# Reading an antibody interface one side chain at a time

The target is an unannotated bacterial protein, or possibly one domain of it: MKVVIDKERCMMAGECCYNHPWLFAFGEDDYPEVLVSELTTEQQRKEARQSIQVCPSGAISIIE

The starting binder is an antibody Fv, with chains VH and VL: VH: EVQLQQPGPVLVKPGASVRMSCKASGYTFTDYLINWVKQSHGKSLEWIGIIGIKKGNTKYNQKFKGKATLTVDTSSSTAYMELNSLTSEDSAVYYCTRFAIYDGSARVIDYWGQGTSVTVSS VL: DVVLTQTPLSLPVNIGDQASISCKSTKSLSSGGVVAFLDWYLQKPGQSPQLLIYLVSKRFSGVPDRFSGSGSGTDFTLKISRVEAEDLGVYYCFQTHDGFTFGSGTKLEIK

Here is the predicted structure of the unmutated complex.
């Protein structure tokens, strides 16, 4: 399971970074970047699915 | 001391374009983003867009796509906004603002320029 | 688009009164029970807006403790425990959860 950010939809406000700092941090281009390449625990997967709701623009998605 | 310096009032004709500046001082310009905000007389504030300084990445309010263009010049610590095809509806005060990180990762508008008054008249 | 509606539009007060300003959102700003990205600004006469409160309830540096913010979901409130002359002006709420939008504004003025 991997988390992906669509930079065309992202508004750069940082709500995902604030609520899920283990998974997101601001990169050098001012967009959030994903810190974890593979989600390996059920708790990580559950929290990653919750992060989708933090961004109403639909910038956050999951590849199974 | 954080300052965002904007030019004084401008008068322009309908159909023209205007480019206004926002010169930053008192902080490291490339560490923060710049928003632009419109305030019409007797109306609430409207967000126009944001520009990240390091890469020049922009986002616009859908209402202002095609109307406003945001750019930066890092060598002079200056952000710019250009408004094209001006009409009387574009008469307003335009602010540049700094977008900074607080409480870990939250981006917040913390400082505002003085505003540039644009009047579009025939 | 998220619309932020403030009430009242105008709030006449005497110096020393408590003041309360409401900001109501057309959509919840608190997805998953987390703190809303909702801020408050004051625009004093003839000045640019200035930050008062961020993340619903956190006071910006230098803001007196007579200002407090609260709320969640769609309903947010700014309170001033004892109004001083320097508090007069127009108050705006601002959200960055779903787009970036300002509230309609509330003018705090002397009776």
């Amino acid at each position: 399971m991997k988390v992906v950010i669509d930079k065309e939809r992202c508004m750069m406000a940082g709500e995902c970074c604030y609520n899920h700092p283990w998974l997101f941090a601001f990169g050098e281009d001012d967009y959030p970047e994903v810190l974890v390449s593979e989600l390996t625990t059920e708790q990580q997967r559950k929290e990653a699915r919750q992060s989708i709701q933090v961004c109403p623009s639909g910038a956050i998605s999951i590849i199974e | 001391e954080v300052q965002l310096q904007q030019p004084g009032p401008v008068l322009v004709k309908p159909g023209a374009s205007v480019r206004m500046s926002c010169k930053a001082s008192g902080y490291t310009f490339t560490d923060y983003l710049i928003n632009w905000v419109k305030q019409s007389h007797g109306k609430s504030l409207e967000w126009i867009g944001i520009i990240g300084i390091k890469k020049g990445n922009t986002k616009y309010n859908q209402k202002f796509k095609g109307k406003a263009t945001l750019t930066v010049d890092t060598s002079s610590s200056t952000a710019y906004m250009e408004l094209n095809s001006l009409t009387s509806e574009d008469s307003a005060v335009y602010y540049c603002t700094r977008f900074a990180i607080y409480d870990g990762s939250a981006r917040v508008i913390d400082y505002w320029g003085q505003g540039t008054s644009v009047t579009v008249s025939s | 688009d998220v619309v932020l509606t403030q009430t009242p539009l105008s709030l006449p007060v005497n110096i020393g009164d408590q003041a309360s300003i409401s900001c109501k959102s057309t959509k919840s700003l608190s997805s998953g029970g987390v703190v809303a990205f909702l801020d408050w600004y004051l625009q004093k006469p003839g000045q640019s807006p200035q930050l008062l409160i961020y993340l619903v309830s956190k006071r910006f540096s230098g803001v007196p403790d007579r200002f407090s913010g609260s709320g969640s979901g769609t309903d947010f409130t700014l309170k001033i425990s004892r109004v001083e002359a320097e508090d007069l002006g127009v108050y705006y709420c601002f959200q960055t959860h779903d787009g970036f939008t300002f509230g309609s504004g509330t003018k705090l003025e002397i009776k």

The site combines a loop carrying the target's Met11, Met12 and Ala13 with helical residues such as Glu15 and Tyr18, and strand residues Phe26 and Asp30. Antibody residues are labelled VH or VL and numbered sequentially along each chain. All structures and binding effects here come from computation, not measurement. Each step makes one swap in the running best, initially the starting design.

## Around Glu15 and Asp30

Step 1. What does VL His97Lys do in CDR-L3?

Result: It is predicted to bind worse. Histidine hydrogen-bonds to Glu15 and packs against it and Pro56. Lysine keeps the packing, forms a salt bridge with Glu15 and bonds to the Val54 backbone. Elsewhere, however, VH Asp103 loses its hydrogen bond and packing with Tyr18, which may outweigh the new charge pair.

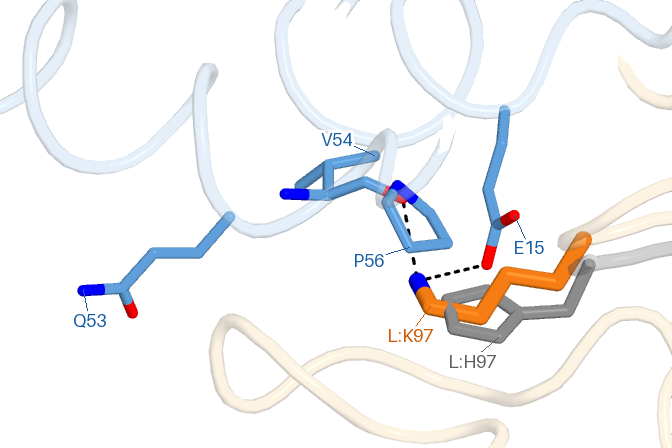
VL His97Lys near Glu15, Val54 and Pro56, with the old side chain gray, the new one orange and target residues blue. Each close-up shows one of several predicted models, with close polar atoms joined by dashes; a bond that most other predictions lack is treated as absent in the text.

Step 2. How does VL Phe37His fare in CDR-L1?

Result: Predicted binding is reduced. Phenylalanine lies against Gly14, Glu15 and Tyr18, while the smaller, more polar histidine reaches only Glu15. The VH Asp103 contact with Tyr18 also disappears.

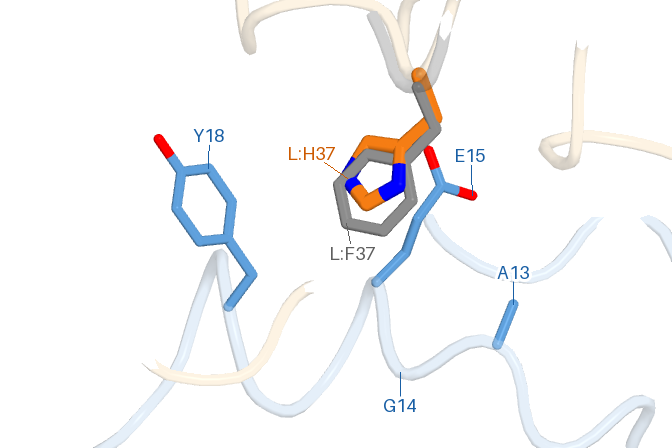
VL Phe37His beside Gly14, Glu15 and Tyr18.

Step 3. What happens with VH Arg107Lys in CDR-H3?

Result: The design ranks lower. Arginine hydrogen-bonds to the Met12 and Asp30 backbones, forms a salt bridge with Asp30 and packs on Phe26, while its own backbone bonds to Ala13. Lysine retains only the Met12 and Phe26 contacts, and VH Asp103 leaves Tyr18. A single amine probably cannot bridge as many partners as arginine's branched tip.

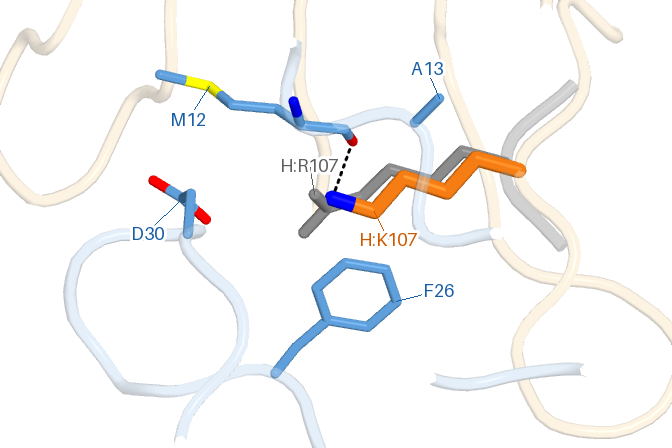
VH Arg107Lys among Met12, Ala13, Phe26 and Asp30.

Step 4. How about VL Phe37Lys?

Result: This variant is predicted to bind worse. Like histidine, lysine touches only Glu15, giving up Gly14 and Tyr18, and VH Asp103 again loses Tyr18. Both swaps suggest that this spot prefers a broad, nonpolar face.

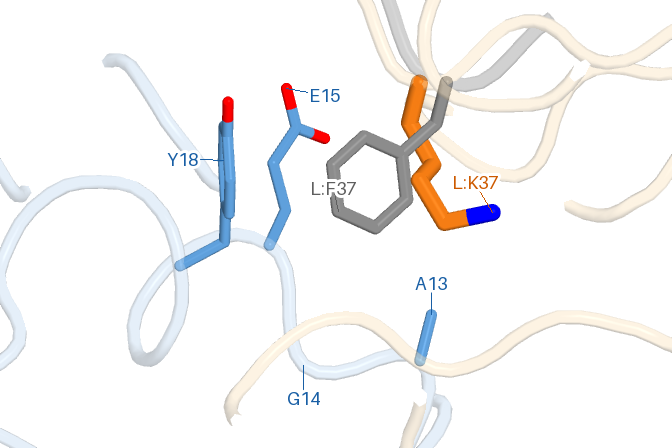
VL Phe37Lys with Gly14, Glu15 and Tyr18.

## The Pro56, Met12 and Asn19 patches

Step 5. What follows from VL Asp98Ala in CDR-L3?

Result: Predicted binding is essentially unchanged. Either side chain rests against Pro56, so the carboxylate seems to add little. The starting design remains the running best.

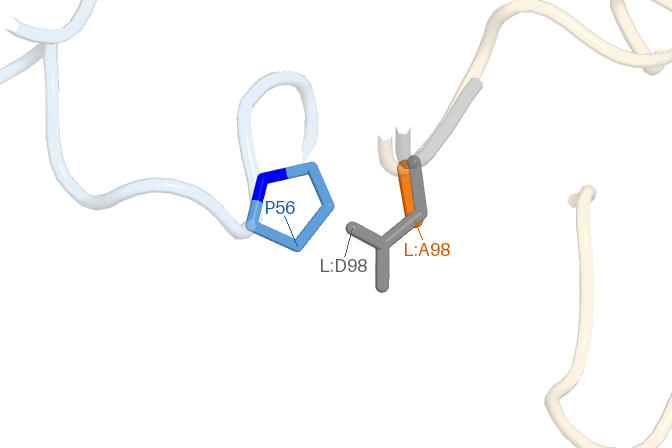
VL Asp98Ala next to Pro56.

Step 6. What does VH Leu33Gly do in CDR-H1?

Result: It ranks far lower. Leucine packs against Met12 and Asp30. With glycine, the complex cannot be modelled reliably, so there are no new contacts to compare. Removing the side chain may leave a cavity or loosen the loop.

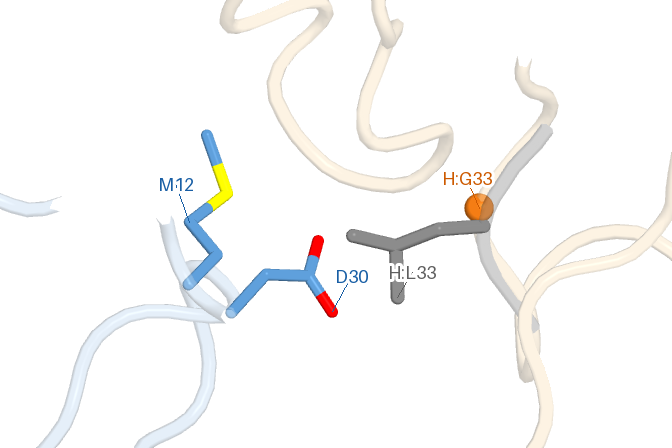
VH Leu33Gly with Met12 and Asp30.

Step 7. How does VL His97Asn compare?

Result: Predicted binding falls. Asparagine keeps Pro56 but loses both the hydrogen bond and the packing with Glu15, and VH Asp103 parts from Tyr18. Since lysine reaches Glu15 and also ranks lower, histidine's shape may matter as well as its bonding.

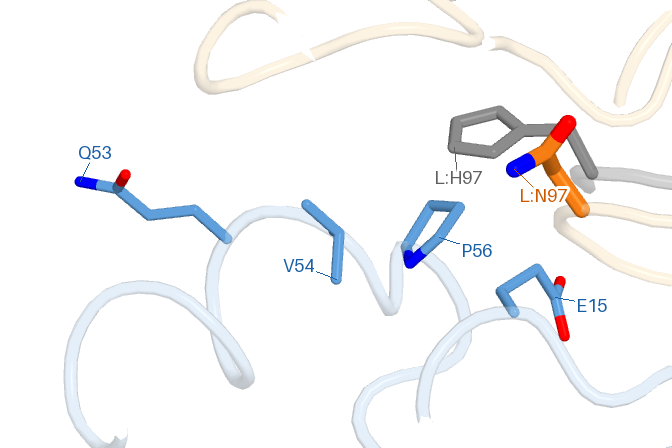
VL His97Asn near Glu15 and Pro56.

Step 8. What comes of VL Val34Pro in CDR-L1?

Result: The ranking is about the same. Valine packs against Asn19, which proline only grazes. Meanwhile, VL Ser31 gains a hydrogen bond to Glu15 and packing with Glu15 and Val54, perhaps offsetting the loss. The swap is not kept.

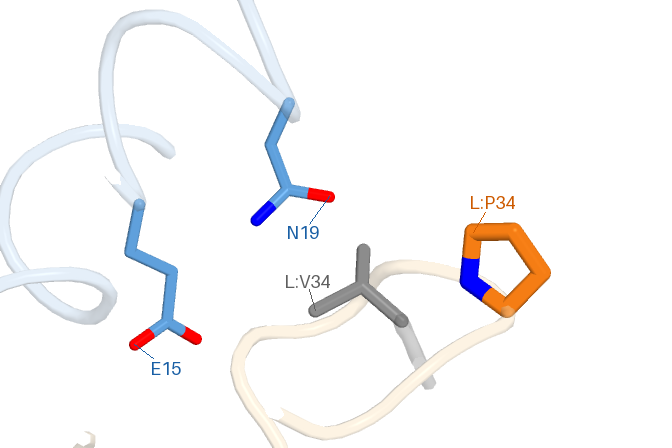
VL Val34Pro beside Glu15 and Asn19.

## The Phe26 strand and the Tyr18 helix

Step 9. What is the effect of VH Arg107Met?

Result: The variant is predicted to bind worse. Methionine packs on Ala13 and Phe26 but makes none of arginine's polar contacts. VH Ile53 and VH Lys54 gain backbone hydrogen bonds to Asp30, while VH Asp103 loses Tyr18 and VH Ser105 loses Cys17. Nonpolar bulk apparently cannot replace arginine's network.

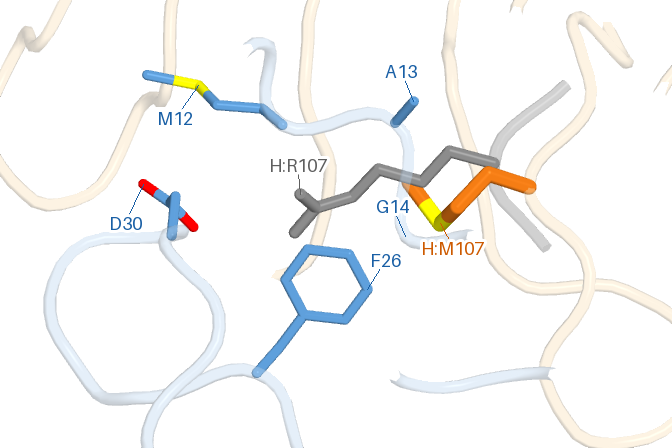
VH Arg107Met among Met12, Ala13, Phe26 and Asp30.

Step 10. How does VH Ala106Trp fare in CDR-H3?

Result: It ranks lower. Tryptophan packs against Tyr18, as alanine does, and finds no additional partner. VH Asp103 loses Tyr18 and VL Phe37 loses Gly14, suggesting that the large ring displaces its neighbours.

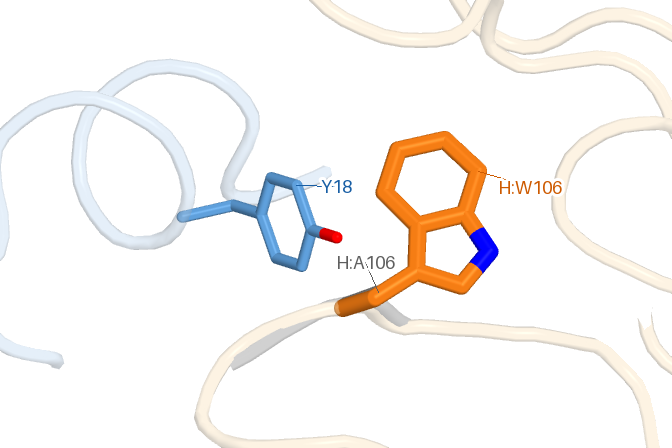
VH Ala106Trp against Tyr18.

Step 11. What happens with VL Val34Tyr?

Result: Predicted binding is improved, and this becomes the running best. Where valine touches only Asn19, tyrosine also packs against His20 and Val54 and hydrogen-bonds to His20. Its length and polar tip appear to engage surface that valine and proline cannot reach.

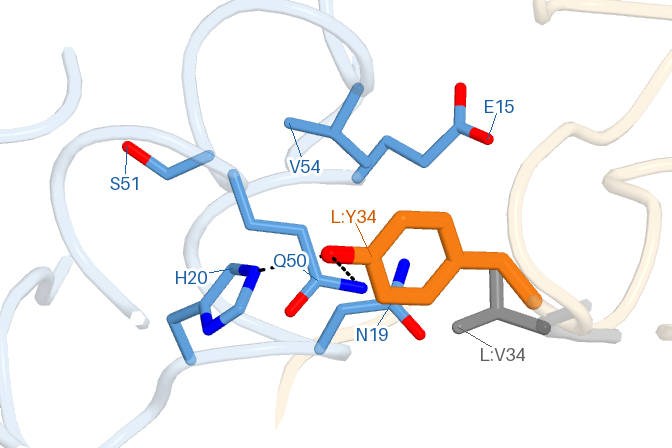
VL Val34Tyr with Asn19, His20 and Val54.

Step 12. What does VH Ile101Lys do in CDR-H3?

Result: It is predicted to bind better and joins VL Tyr34 in the running best. Both side chains pack on Phe26, and VH Ser105 loses its packing with Tyr18, so the contacts do not explain the gain. A positive charge might suit this acidic target, but no new salt bridge appears.

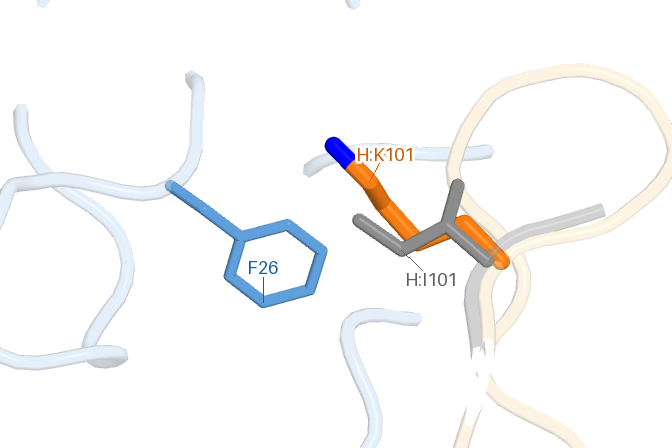
VH Ile101Lys beside Phe26.

Step 13. How does VH Arg107Lys behave in this new background?

Result: It ranks below the running best. Lysine packs on Ala13 and Phe26, but loses arginine's bonds to the Met12 and Asp30 backbones and its salt bridge. This time nothing is lost elsewhere, which points more directly to arginine's own contacts.

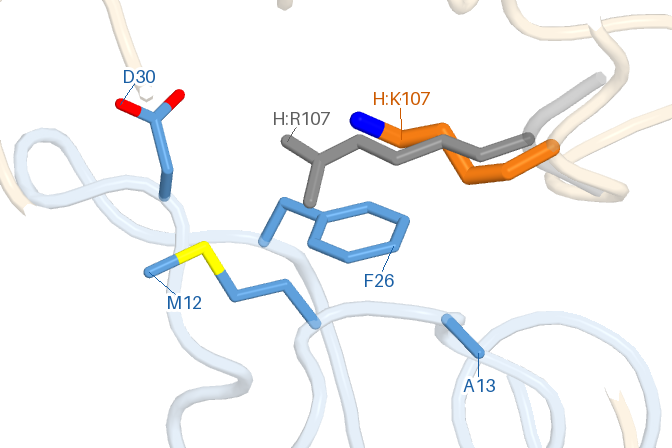
VH Arg107Lys with Met12, Ala13, Phe26 and Asp30.

Step 14. And VH Arg107Met in the same background?

Result: Predicted binding is reduced. Methionine packs on Ala13 and Phe26 and makes a backbone bond with Ala13, but its side chain cannot replace the polar links to Met12 and Asp30. VH Ser105 regains Tyr18 as VH Asp103 loses it. Arginine stays.

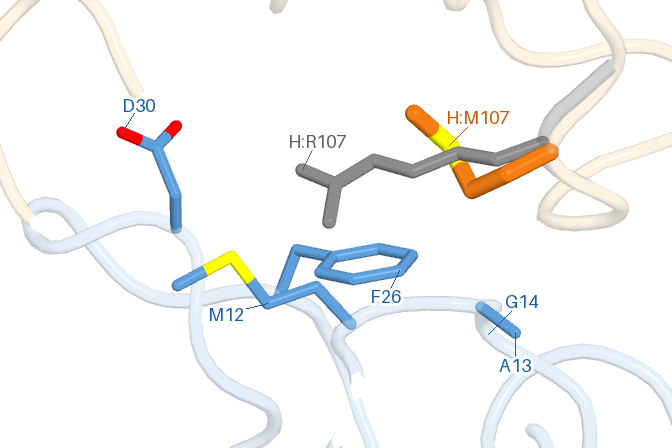
VH Arg107Met near Met12, Ala13, Phe26 and Asp30.

## Gln53, the Met11 loop and Cys17

Step 15. What follows from VL Ser31Thr in CDR-L1?

Result: Predicted binding hardly moves. Both residues only brush Gln53, so the added methyl group probably has little to grip. Serine is retained.

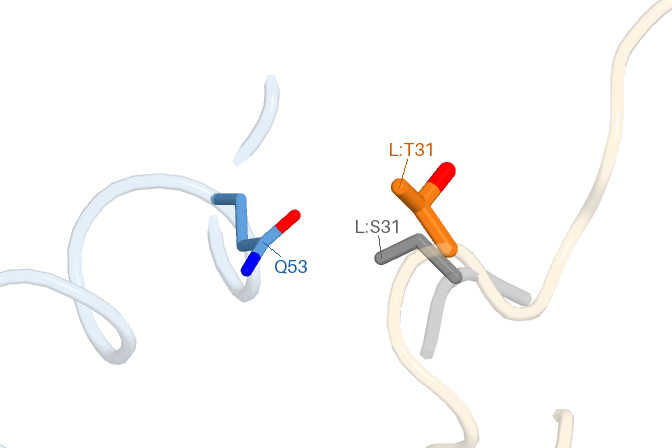
VL Ser31Thr near Gln53.

Step 16. What is the effect of VL Phe100Tyr in CDR-L3?

Result: The design ranks higher and becomes the running best. In the preceding design, phenylalanine packs only on Ala13. Tyrosine packs on Met11 and Ala13 and hydrogen-bonds to both backbones, a likely benefit of its hydroxyl. VH Ile50 gains contact with Met12, VH Lys59 with Met11, and VH Ser105 bonds to the Cys17 backbone. The improvement comes despite losing the VH Arg107 salt bridge and VL His97's packing on Glu15.

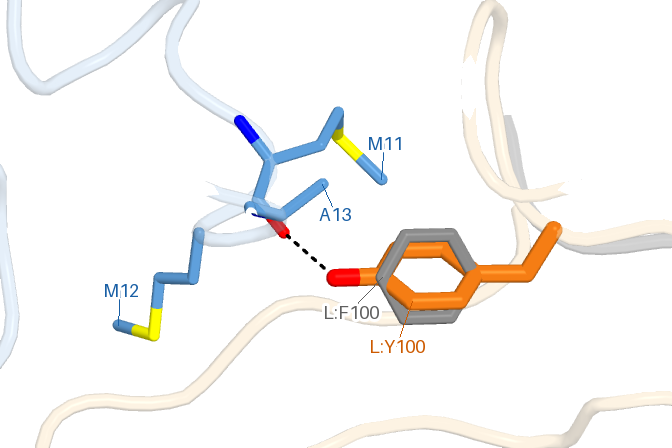
VL Phe100Tyr beside Met11, Met12 and Ala13.

Step 17. How does VH Ser105Gly fare in CDR-H3?

Result: It is predicted to bind worse. Serine hydrogen-bonds to the Cys17 and Tyr18 backbones and packs on Cys17, whereas glycine makes only glancing contacts. VH Arg107 recovers its salt bridge, but the VH Asp103 bond to Tyr18 is among several contacts lost. Serine's hydroxyl probably helps anchor the loop to the helix.

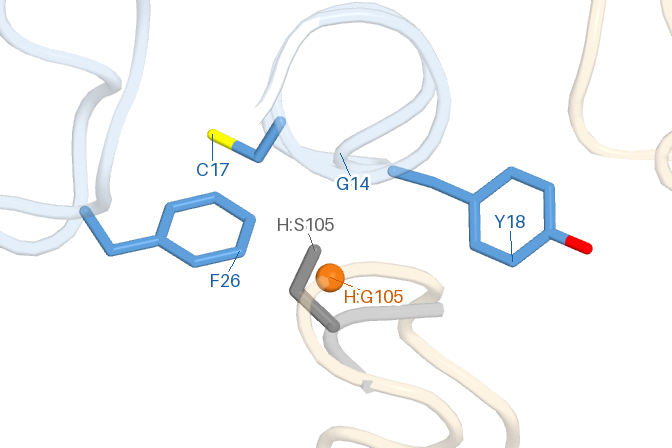
VH Ser105Gly with Cys17, Tyr18 and Phe26.

## What the target wants

The best design carries VL Val34Tyr, VH Ile101Lys and VL Phe100Tyr. It ranks far higher than the start, with a confidently predicted interface.

Its sequence is: VH: EVQLQQPGPVLVKPGASVRMSCKASGYTFTDYLINWVKQSHGKSLEWIGIIGIKKGNTKYNQKFKGKATLTVDTSSSTAYMELNSLTSEDSAVYYCTRFAKYDGSARVIDYWGQGTSVTVSS VL: DVVLTQTPLSLPVNIGDQASISCKSTKSLSSGGYVAFLDWYLQKPGQSPQLLIYLVSKRFSGVPDRFSGSGSGTDFTLKISRVEAEDLGVYYCFQTHDGYTFGSGTKLEIK

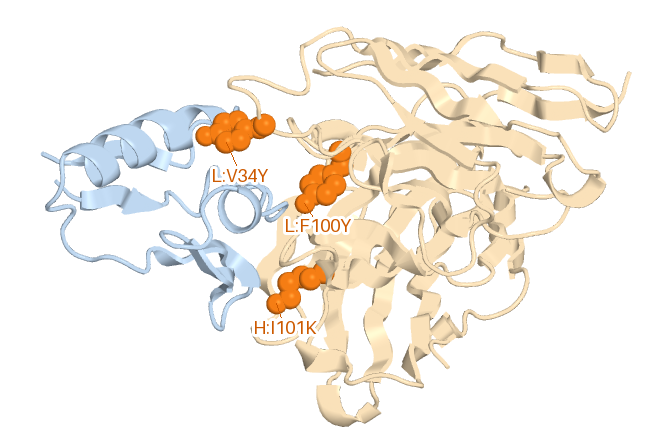
The whole final complex, with the target pale blue, the binder pale orange and the changed side chains as orange spheres.

The predictions favor side chains that combine packing with hydrogen bonds, often to the target's backbone. Tyrosine does this at VL 100 against Met11 and Ala13, and at VL 34 against His20. Arginine at VH 107 links the Met12 and Asp30 backbones, which may matter more than its salt bridge. Histidine is preferred at VL 97 beside Glu15, and lysine over isoleucine at VH 101, for unclear reasons.

Around Tyr18, the models favor phenylalanine at VL 37, serine at VH 105 and a small alanine at VH 106. Most lower-ranking swaps also break the bond from VH Asp103 to Tyr18, although that position is never itself varied. Also untested are VH Trp47, Asn57 and Lys59, which contact the target in both the starting and final designs. VL 31 and VL 98 tolerate the modest swaps tried.

The predictions argue against glycine at VH 33 or VH 105, tryptophan at VH 106, polar replacements for VL Phe37, and lysine or methionine at VH 107. They also caution against placing lysine at VL 97 or VL 37 simply because Glu15 is nearby.